A nanobody against alkylmercury lyase: a worked example in interface mutation

The target is alkylmercury lyase from Actinomycetes, an enzyme family known for breaking carbon–mercury bonds; the sequence used may represent a single domain. The binder is a nanobody of 124 residues. Both chains are numbered sequentially from their first residue, so the nanobody numbers follow no antibody scheme.

Target sequence: MDVTVLTVPDCPSLPLVQERLAEALSGQSRIHITHQVVTDHGQAEALGMNGSPTILVNGVDPFAEPGQTPGLACRLYRQDSKLSGAPSVAELRAALAELTSASGAAGT

Starting nanobody sequence: QVQLQESGGGLVQTGGSLRLSCKASGRTSSIKTMAWSRQAPGKQREFVASIILDNDIMYYSGSVKGRFTVSRDNAKETVYLQMNDLKPEDSAVYYCAAAVSSLLNDDLSFYDYWGRGTQVTVSS

Predicted starting complex, target first:
């Protein structure tokens, strides 16, 4: 499983993403994580970056919303009545488990 | 109390490959993360890749995207860096590092132990 963290330079939410992702991956193994800094809108569009930070799991943003467009803008995540610079640990675990189940359920 | 010894550096042509090794010795049971960094002349040391030894979660700098792979042996005594498609800008002294914490970041200040380094030179 490949996880890519896309940020602009000096994204203030990167430490929070790293901390929550580390906790969400507890019990997981053999995960490849890359942090890629993006400075160009064309690159953001090509990579599917929906603001900073974007987290891609096997190339797909599990938190993408309808009508969302690629870009370098600051991204906020909704957690009930609060906004945060990163998905919650629970949201990350759910997204990782969902894609892991889809991969393991290939076939019939 | 932990000693790290890098090996496998050398001279290679652009597009070539090298495999670095780092052997940990001493009181290694407390080590949770091992990493590779590099420093080119006149530049700051930069993070390359890390591996959390308990679960093989690997973290990479975007600068080595798809070209480098970190791994470890079953005894958790040796960590490897497989470097493919080498470029002149990869030329540096490569350092092994180890931390007593599980780390999923590129901040080298969290690493407790450091090796002496091994030189990698990529000719154009």
């Amino acid at each position: 499983m490949d996880v890519t963290v896309l940020t602009v330079p000096d994204c203030p939410s990167l430490p929070l993403v790293q901390e929550r992702l580390a906790e969400a991956l507890s019990g997981q193994s053999r995960i490849h994580i890359t942090h890629q800094v993006v400075t160009d809108h064309g690159q953001a569009e090509a990579l599917g970056m929906n603001g900073s930070p974007t987290i891609l799991v096997n190339g797909v943003d599990p938190f993408a919303e309808p009508g969302q467009t690629p870009g370098l803008a600051c991204r906020l995540y909704r957690q009930d009545s609060k906004l945060s610079g990163a998905p919650s640990v629970a949201e990350l675990r759910a997204a990782l488990a969902e894609l892991t189940s889809a991969s393991g359920a290939a076939g019939t | 109390q932990v000693q790290l010894q890098e090996s496998g550096g050398g001279l290679v042509q652009t597009g070539g490959s090298l495999r670095l090794s780092c052997k940990a010795s001493g009181r290694t049971s407390s080590i949770k993360t091992m990493a590779w960094s590099r420093q080119a002349p006149g530049k700051q040391r930069e993070f390359v890749a890390s591996i959390i030894l308990d679960n093989d979660i690997m973290y990479y700098s975007g600068s080595v995207k798809g070209r480098f792979t970190v791994s470890r042996d079953n005894a958790k005594e040796t960590v490897y860096l497989q470097m493919n498609d080498l470029k002149p800008e990869d030329s540096a002294v490569y350092y092994c590092a180890a931390a007593v914490s599980s780390l999923l970041n590129d901040d080298l200040s969290f690493y407790d132990y450091w090796g002496r380094g091994t030189q990698v030179t990529v000719s154009s």

The site on the target combines three elements: a helical stretch containing Leu14, Gln18, Leu21, Ala22 and Leu25; a loop at Gln28, Ser29 and Arg30; and a strand running from Ile31 to Gln36. In the starting model, the nanobody's CDR2 and the framework just after it lie along the loop and strand. The backbones of binder residues Asn55, Met58, Tyr60 and Gly62 hydrogen-bond with the target backbone between Arg30 and His35. Binder Ile57 packs against target Leu25 and Ile31, and binder Tyr59 hydrogen-bonds to target Gln18 while packing on Ile33 and His35. From CDR3, binder Leu104 packs against target Leu21, Ala22 and Ile33.

Every structure and every binding change described here comes from a computer model's judgement of the interface; nothing was measured in a laboratory. Each mutant is compared with the parent, meaning the best-ranked design up to that point.

1. The first mutant carries Asn55Tyr in CDR2 and Asp106Asn in CDR3. Predicted outcome of Asn55Tyr with Asp106Asn: the pair strongly destabilizes the complex with the target. In the parent, Asn55 packs on target Ser29 and its backbone hydrogen-bonds with Arg30, while Asp106 only grazes Gln18 and His35. The mutant's interface cannot be placed reliably, so no new contacts can be read. Tyr55 is much bulkier than Asn, which may not suit the loop, but the two mutations are not separated. The parent stays.

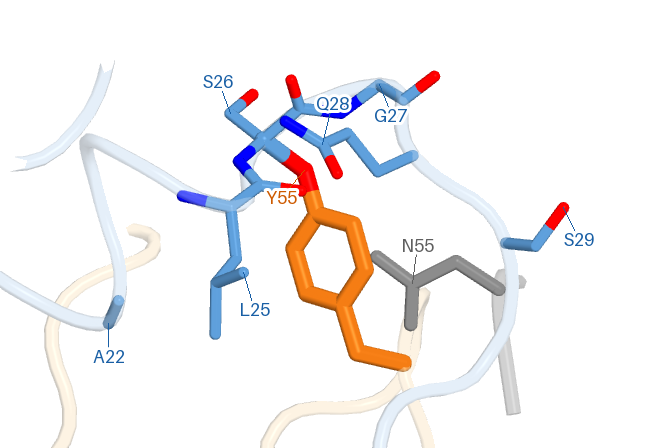
Close-up of Asn55Tyr, with the old side chain in gray, the new one in orange and target residues, including Gln28 and Ser29, in blue. Only one of the repeated predictions is pictured each time, with dashes for its possible hydrogen bonds; the description keeps to bonds found in a majority of the models.

2. The second mutant combines Tyr59Phe in CDR2 with Leu104Glu in CDR3. For binding to the target, the pair is predicted to be highly detrimental. Tyr59 hydrogen-bonds to target Gln18 and packs on Ile33 and His35; Leu104 packs on Leu21, Ala22 and Ile33. The model finds no dependable arrangement for either replacement. Glu104 would bring a negative charge to a greasy patch, a likely penalty, though Phe59 may contribute too. The parent is retained.

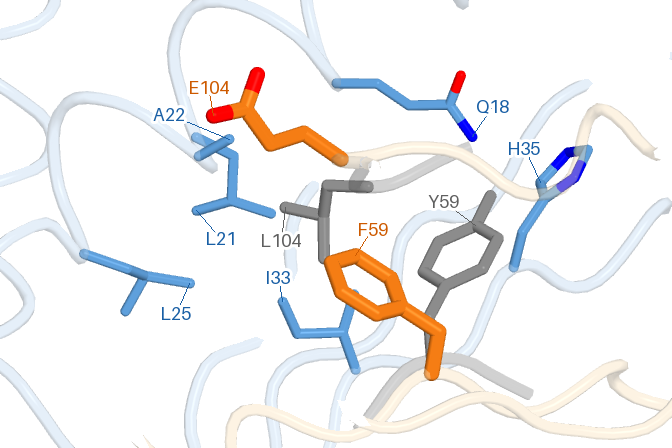
Close-up of Leu104Glu and Tyr59Phe, with target residues including Gln18, Leu21, Ala22 and Ile33.

3. The third mutant carries Tyr59Phe alone. Under this variant, interaction with the target is predicted to be disfavoured, by a clear margin. Phe59 still packs on target Ile33 and His35 and adds Thr34, but the hydrogen bond to Gln18 is gone, as Phe has no hydroxyl. Binder Asp56 also stops packing on Arg30. The lost polar contact probably outweighs the extra packing in this parent, which remains in place.

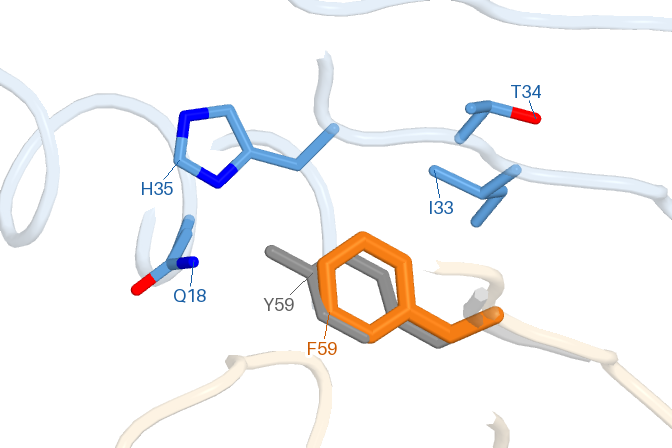
Close-up of Tyr59Phe, with target residues Gln18, Ile33, Thr34 and His35.

4. The fourth mutant joins Tyr59Gly to Asn105His in CDR3. Engineered into the parent, the pair is predicted to loosen binding to the target severely. Tyr59 supplies the Gln18 hydrogen bond and the packing on Ile33 and His35, whereas Asn105 merely brushes Gln18. Neither new residue settles into a trustworthy position. Gly59 has no side chain with which to replace the aromatic ring, a plausible cause, but His105 cannot be excluded. The parent is unchanged.

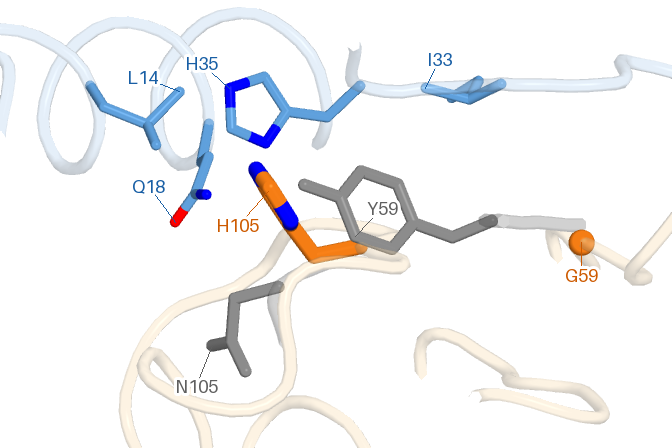
Close-up of Tyr59Gly and Asn105His, with target residues Leu14, Gln18, Ile33 and His35.

5. The fifth mutant changes two neighbouring CDR3 residues, Asp106Thr and Asp107Gly. Status of the pair: predicted affinity is greatly diminished versus the parent. Asp106 has only slight contact with target Gln18 and His35, and Thr106 has only slight contact with Leu14 and Gln18. Position 107 has no lasting contact before or after, and Tyr59 even gains packing on Gln18. These contacts do not account for so large a drop. Two negative charges disappear, which may matter, but their separate effects are unknown. The parent stays.

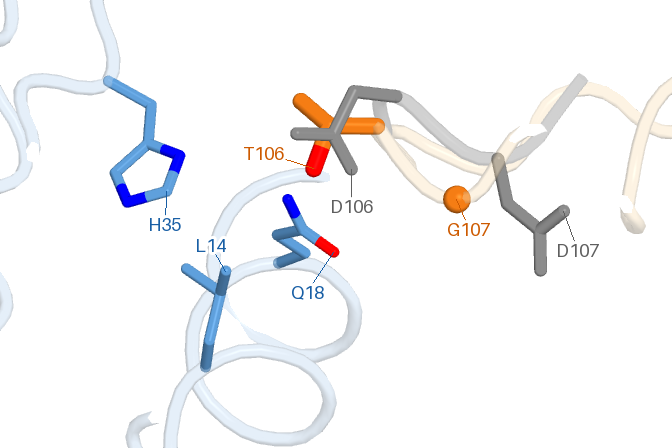
Close-up of Asp106Thr and Asp107Gly, with target residues Leu14, Gln18 and His35.

6. The sixth mutant carries Leu104Arg and Asn105Thr in CDR3. The predicted outcome is that the pair strongly destabilizes the complex with the target. Leu104 is the parent's greasy contact with target Leu21, Ala22 and Ile33; Asn105 lies lightly against Gln18. The mutant's placement is too uncertain to show what replaces them. A charged Arg is likely to be a poor substitute for Leu among those nonpolar side chains, although Thr105 changes at the same time. The parent carries on.

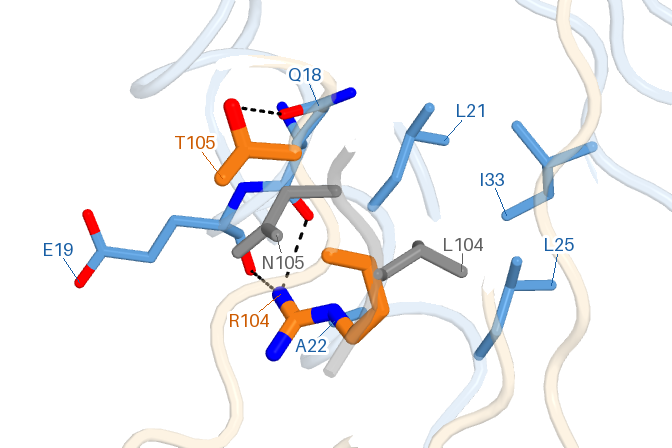
Close-up of Leu104Arg and Asn105Thr, with target residues including Gln18, Leu21, Ala22 and Ile33.

7. The seventh mutant carries Met58Trp in CDR2. For binding to the target, this single mutation is predicted to be clearly beneficial. Met58 packs on target Arg30 and His32, and its backbone hydrogen-bonds with Ile31 and Ile33. Trp58 keeps all of these contacts, while binder Asp56 loses its packing on Arg30. The larger aromatic surface of Trp probably makes more of the same neighbours. Met58Trp is carried forward, and this mutant becomes the parent.

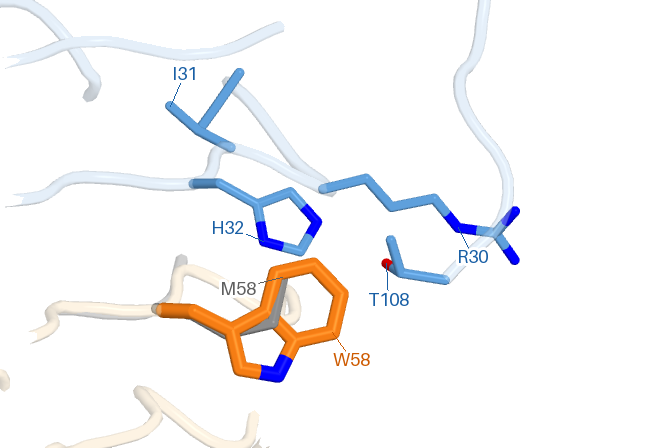
Close-up of Met58Trp, with target residues Arg30, Ile31, His32 and Thr108.

8. The eighth mutant carries Leu104Arg by itself. Under this variant, interaction with the target is predicted to be strongly disfavoured. Leu104 again packs on target Leu21, Ala22 and Ile33 in the parent, and Arg104 has no reliably modelled position. With no second mutation to share the blame, the loss belongs to this one, probably because a positive charge replaces a nonpolar side chain at a nonpolar patch. The parent keeps Leu104.

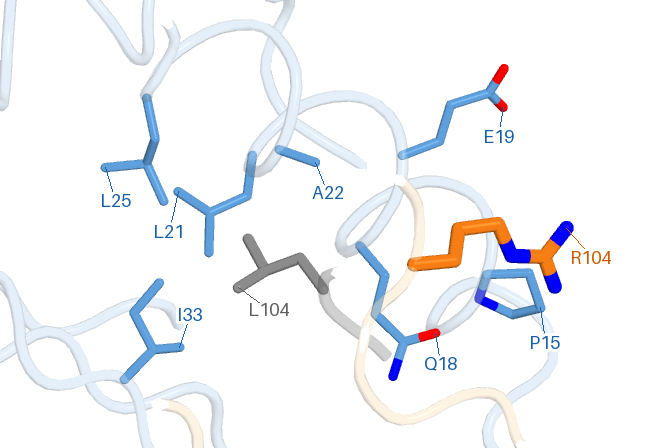
Close-up of Leu104Arg, with target residues including Leu21, Ala22, Leu25 and Ile33.

9. The ninth mutant pairs Asp56Tyr with Tyr59Glu, both in CDR2. Engineered into the parent, they are predicted to loosen binding to the target severely. The backbone of Asp56 hydrogen-bonds with that of target Arg30, and Tyr59 holds Gln18, Ile33 and His35. No trustworthy interface emerges for the mutant. Glu59 swaps an aromatic ring for a charge, which seems ill suited to packing on Ile33, but Tyr56 may share responsibility. The parent is kept.

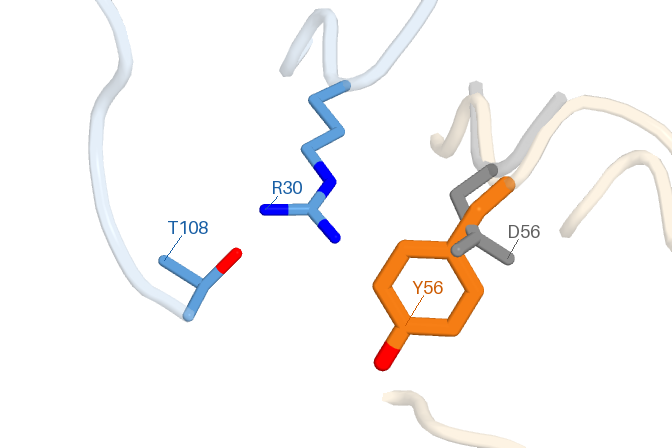
Close-up of Asp56Tyr, the variant laid onto the parent's pose, with target residues Arg30 and Thr108.

10. The tenth mutant carries Trp58Gly and Tyr59Trp. Status of the pair: predicted affinity is greatly diminished versus the parent. Gly58 keeps the backbone hydrogen bonds with target Ile31 and Ile33 but loses the packing on Arg30 and His32. Trp59 packs widely, on Val5, Leu14, Gln18, Ile33 and His35, yet the hydrogen bond from Tyr59 to Gln18 is gone. Binder Tyr60 gains packing on His32, while hydrogen bonds from Asn55 to the Gln28 backbone, from the Asp56 backbone to Arg30 and from Asp106 to Gln18 vanish. The new packing apparently does not repay these combined losses. The parent stays.

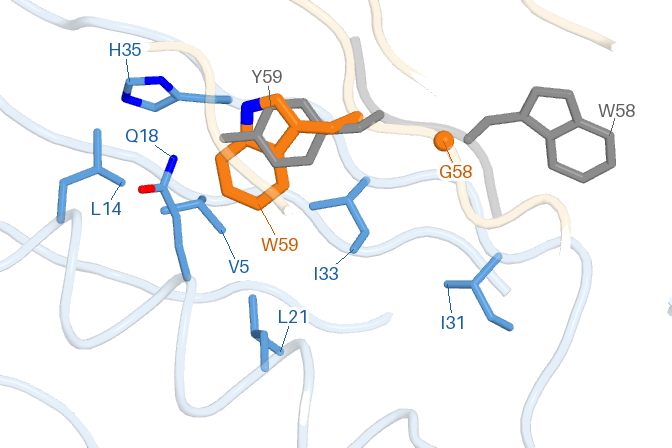
Close-up of Tyr59Trp and Trp58Gly, with target residues including Leu14, Gln18, Ile33 and His35.

11. The eleventh mutant carries Ala99Ile and Leu104Ile, both in CDR3. The predicted outcome is that the pair stabilizes the complex with the target, by a clear margin. Ile104 keeps packing on target Ala22 and Ile33 but gives up Leu21. Residue 99 has no lasting target contact in either form. Elsewhere, binder Ile57 adds packing on Ile33, and Asn105 gains a hydrogen bond to Gln18. These gains may explain the improvement, but neither mutation can be credited alone. Both are carried into the new parent.

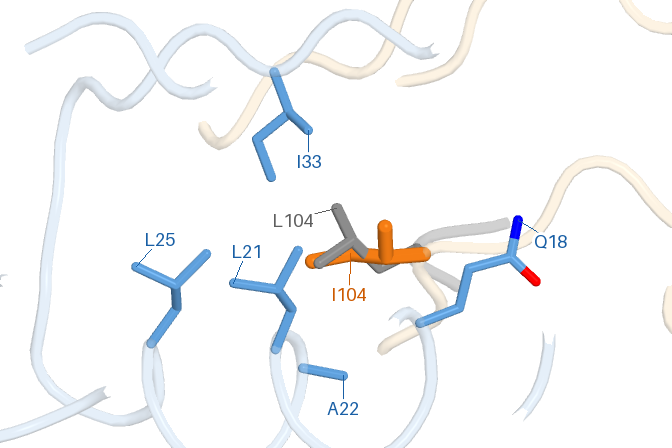
Close-up of Leu104Ile, with target residues Gln18, Leu21, Ala22, Leu25 and Ile33.

12. The twelfth mutant combines Asn55Asp with Ile57Leu in CDR2. For binding to the target, the pair is predicted to be highly detrimental. In the parent, the Asn55 side chain hydrogen-bonds to the backbone of target Gln28 and packs on Ser29, while its backbone pairs with Arg30. Ile57 packs on Leu25, Ile31 and Ile33. The mutant's contacts cannot be resolved with confidence. Asp55 introduces a negative charge and Leu57 a differently branched side chain; which matters more is unknown. The parent remains.

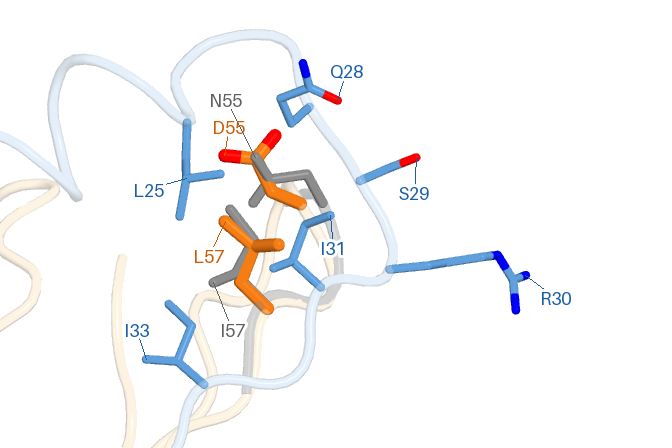
Close-up of Ile57Leu and Asn55Asp, the variant laid onto the parent's pose, with target residues including Leu25, Gln28, Ser29 and Ile31.

13. The thirteenth mutant carries Trp58Tyr and Ile104Tyr. Under this variant, interaction with the target is predicted to be strongly disfavoured. Trp58 packs on target Arg30 and His32, and Ile104 on Ala22 and Ile33. Neither Tyr is placed dependably. Tyr104 is larger and more polar than Ile, so it may fit the nonpolar patch poorly, but Tyr58 also gives up some of Trp's aromatic surface. The parent keeps Trp58 and Ile104.

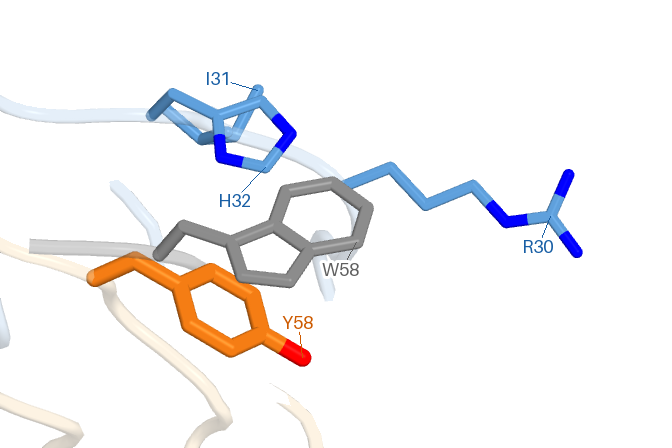
Close-up of Trp58Tyr, with target residues Arg30, Ile31 and His32.

14. The fourteenth mutant carries Tyr59Phe and Asn105Ser. Engineered into the parent, the pair is predicted to tighten binding to the target clearly. Phe59 still packs on target Ile33 and His35 but loses the hydrogen bond to Gln18. Ser105 only skims Gln18, where Asn105 had packed and hydrogen-bonded. The listed contacts shrink, so they do not explain the gain. Tyr59Phe alone was unfavourable in the starting design; whether Ser105 or the altered background makes the difference is unresolved. Both mutations enter the new parent.

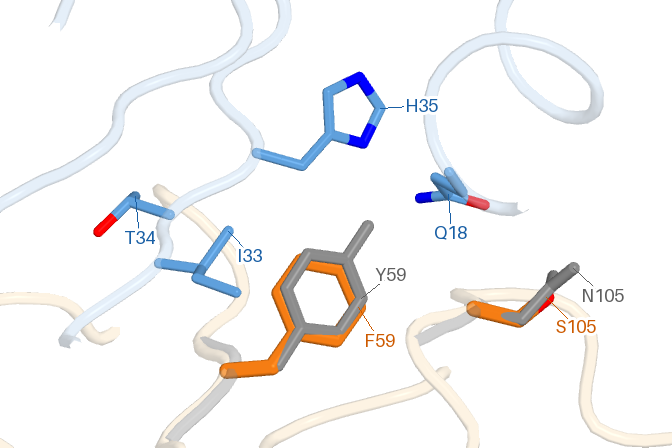
Close-up of Tyr59Phe and Asn105Ser, with target residues Gln18, Ile33, Thr34 and His35.

15. The fifteenth mutant carries Asn55Leu and Asp56Asn. Status of the pair: predicted affinity is greatly diminished versus the parent. Asn55 bonds to the Gln28 backbone through its side chain, and the backbone of Asp56 hydrogen-bonds with target Arg30 and Ile31. The model offers no reliable replacement contacts. Leu55 cannot form a side-chain hydrogen bond, a likely handicap, while Asn56 removes a charge near Arg30. The parent stays.

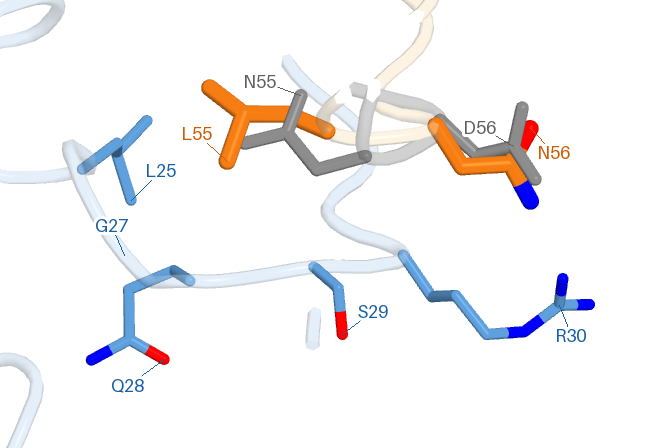
Close-up of Asn55Leu and Asp56Asn, the variant laid onto the parent's pose, with target residues including Gln28, Ser29 and Arg30.

16. The sixteenth mutant carries Asn55Trp and Ile57Val. The predicted outcome is that the pair strongly destabilizes the complex with the target. The parent's Asn55 contacts Gln28, Ser29 and Arg30, and its Ile57 packs on Leu25, Ile31 and Ile33. The mutant adopts no dependable pose. Trp55 is far larger than Asn, and Val57 is slightly smaller than Ile; the bulkier change seems the likelier problem, but this is not isolated. The parent is unchanged.

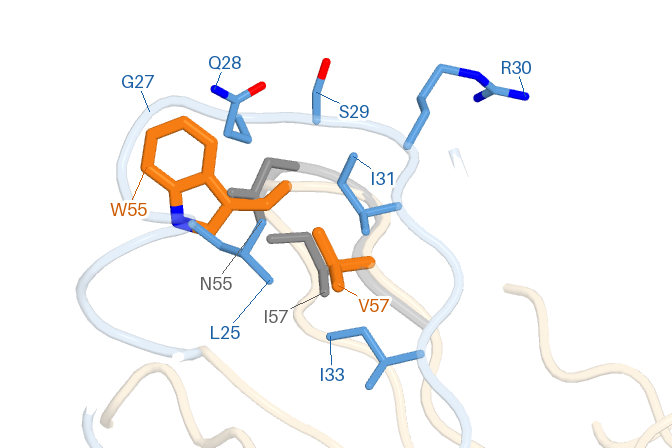
Close-up of Asn55Trp and Ile57Val, the variant laid onto the parent's pose, with target residues including Leu25, Gln28, Ser29 and Ile31.

17. The seventeenth mutant carries Asn55Val and Asp56Lys. For binding to the target, the pair is predicted to be highly detrimental. It alters the same contacts with target Gln28, Ser29, Arg30 and Ile31, and again no confident interface is found. Val55 lacks a polar group for the Gln28 backbone, and Lys56 places a positive charge near positively charged Arg30. Either could plausibly hurt. The parent is retained.

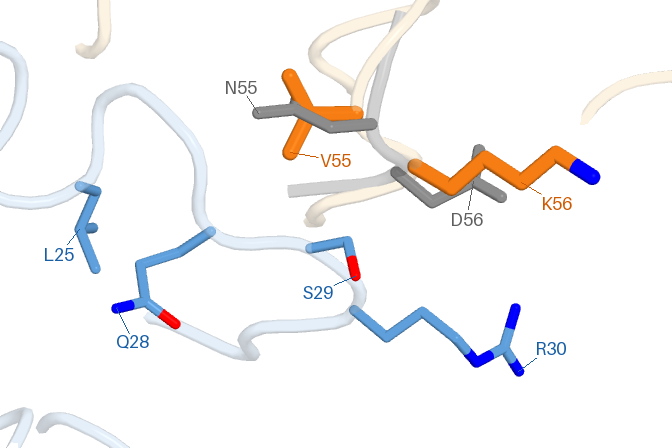
Close-up of Asn55Val and Asp56Lys, the variant laid onto the parent's pose, with target residues Leu25, Gln28, Ser29 and Arg30.

18. The eighteenth mutant carries Asp56Thr and Phe59Met. Under this variant, interaction with the target is predicted to be strongly disfavoured. Asp56 makes backbone hydrogen bonds with target Arg30 and Ile31, and Phe59 packs on Ile33 and His35. The replacements have no reliably predicted positions. Met59 is nonpolar but lacks an aromatic ring, which may weaken the packing; Thr56 also removes a negative charge. The parent keeps both residues.

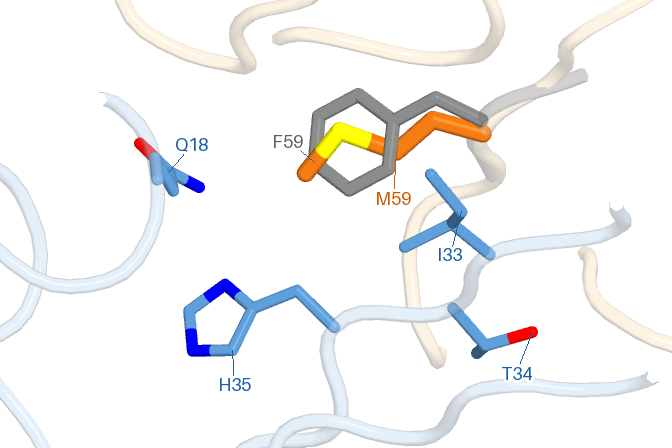
Close-up of Phe59Met, the variant laid onto the parent's pose, with target residues Gln18, Ile33, Thr34 and His35.

The best design overall is therefore the fourteenth mutant, which differs from the starting nanobody by Met58Trp, Tyr59Phe, Ala99Ile, Leu104Ile and Asn105Ser. Its predicted improvement over the start is large.

Final nanobody sequence: QVQLQESGGGLVQTGGSLRLSCKASGRTSSIKTMAWSRQAPGKQREFVASIILDNDIWFYSGSVKGRFTVSRDNAKETVYLQMNDLKPEDSAVYYCAAIVSSLISDDLSFYDYWGRGTQVTVSS

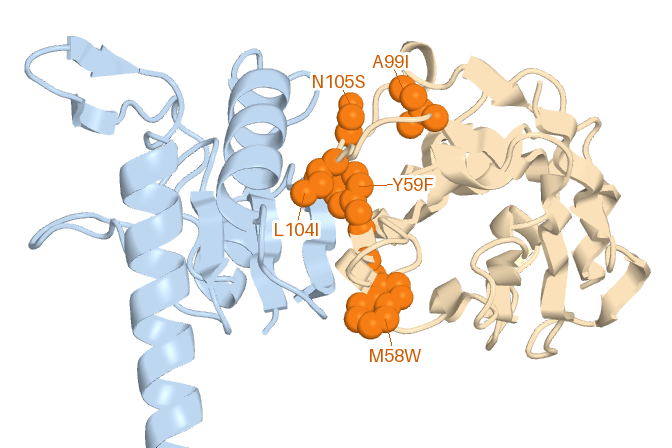
The whole final complex, with the target in pale blue, the binder in pale orange and the side chains that differ from the start as orange spheres.

What this target wants from a binder, as far as the predictions show, is a CDR2 that follows the loop and strand from Gln28 to His35, supported by a small nonpolar contact from CDR3. At binder position 55 they favor Asn, which reaches the Gln28 backbone; Tyr, Asp, Leu, Trp and Val all fare much worse, though always alongside another mutation. Asp56 is likewise best left alone, since Tyr, Asn, Lys and Thr all appear only in losing pairs. Ile57 suits the greasy contacts with Leu25, Ile31 and Ile33, while Leu and Val remain untested on their own.

Position 58 gives the clearest gain: Trp is favored over Met beside Arg30 and His32, and Gly and Tyr appear only in losing pairs. Position 59 favors an aromatic residue against Ile33 and His35, but not just any: Tyr suits the starting design, Phe is accepted later together with Ser105, and Trp, Gly, Glu and Met all occur in losing pairs. Position 104 calls for a nonpolar, aliphatic side chain, Leu or Ile, near Ala22 and Ile33. Arg is strongly disfavoured there even alone, and Glu and Tyr fail in combination.

The remaining CDR3 lessons are less certain. Ile99 and Ser105 belong to successful pairs, but neither has been tested singly. Asp106, which in the final model hydrogen-bonds to Gln18 and His35, is best kept, as its changes to Asn and Thr both accompany large predicted losses. Above all, the predictions advise against placing charge at the nonpolar patch and against disturbing Asn55 and Asp56 beside the loop.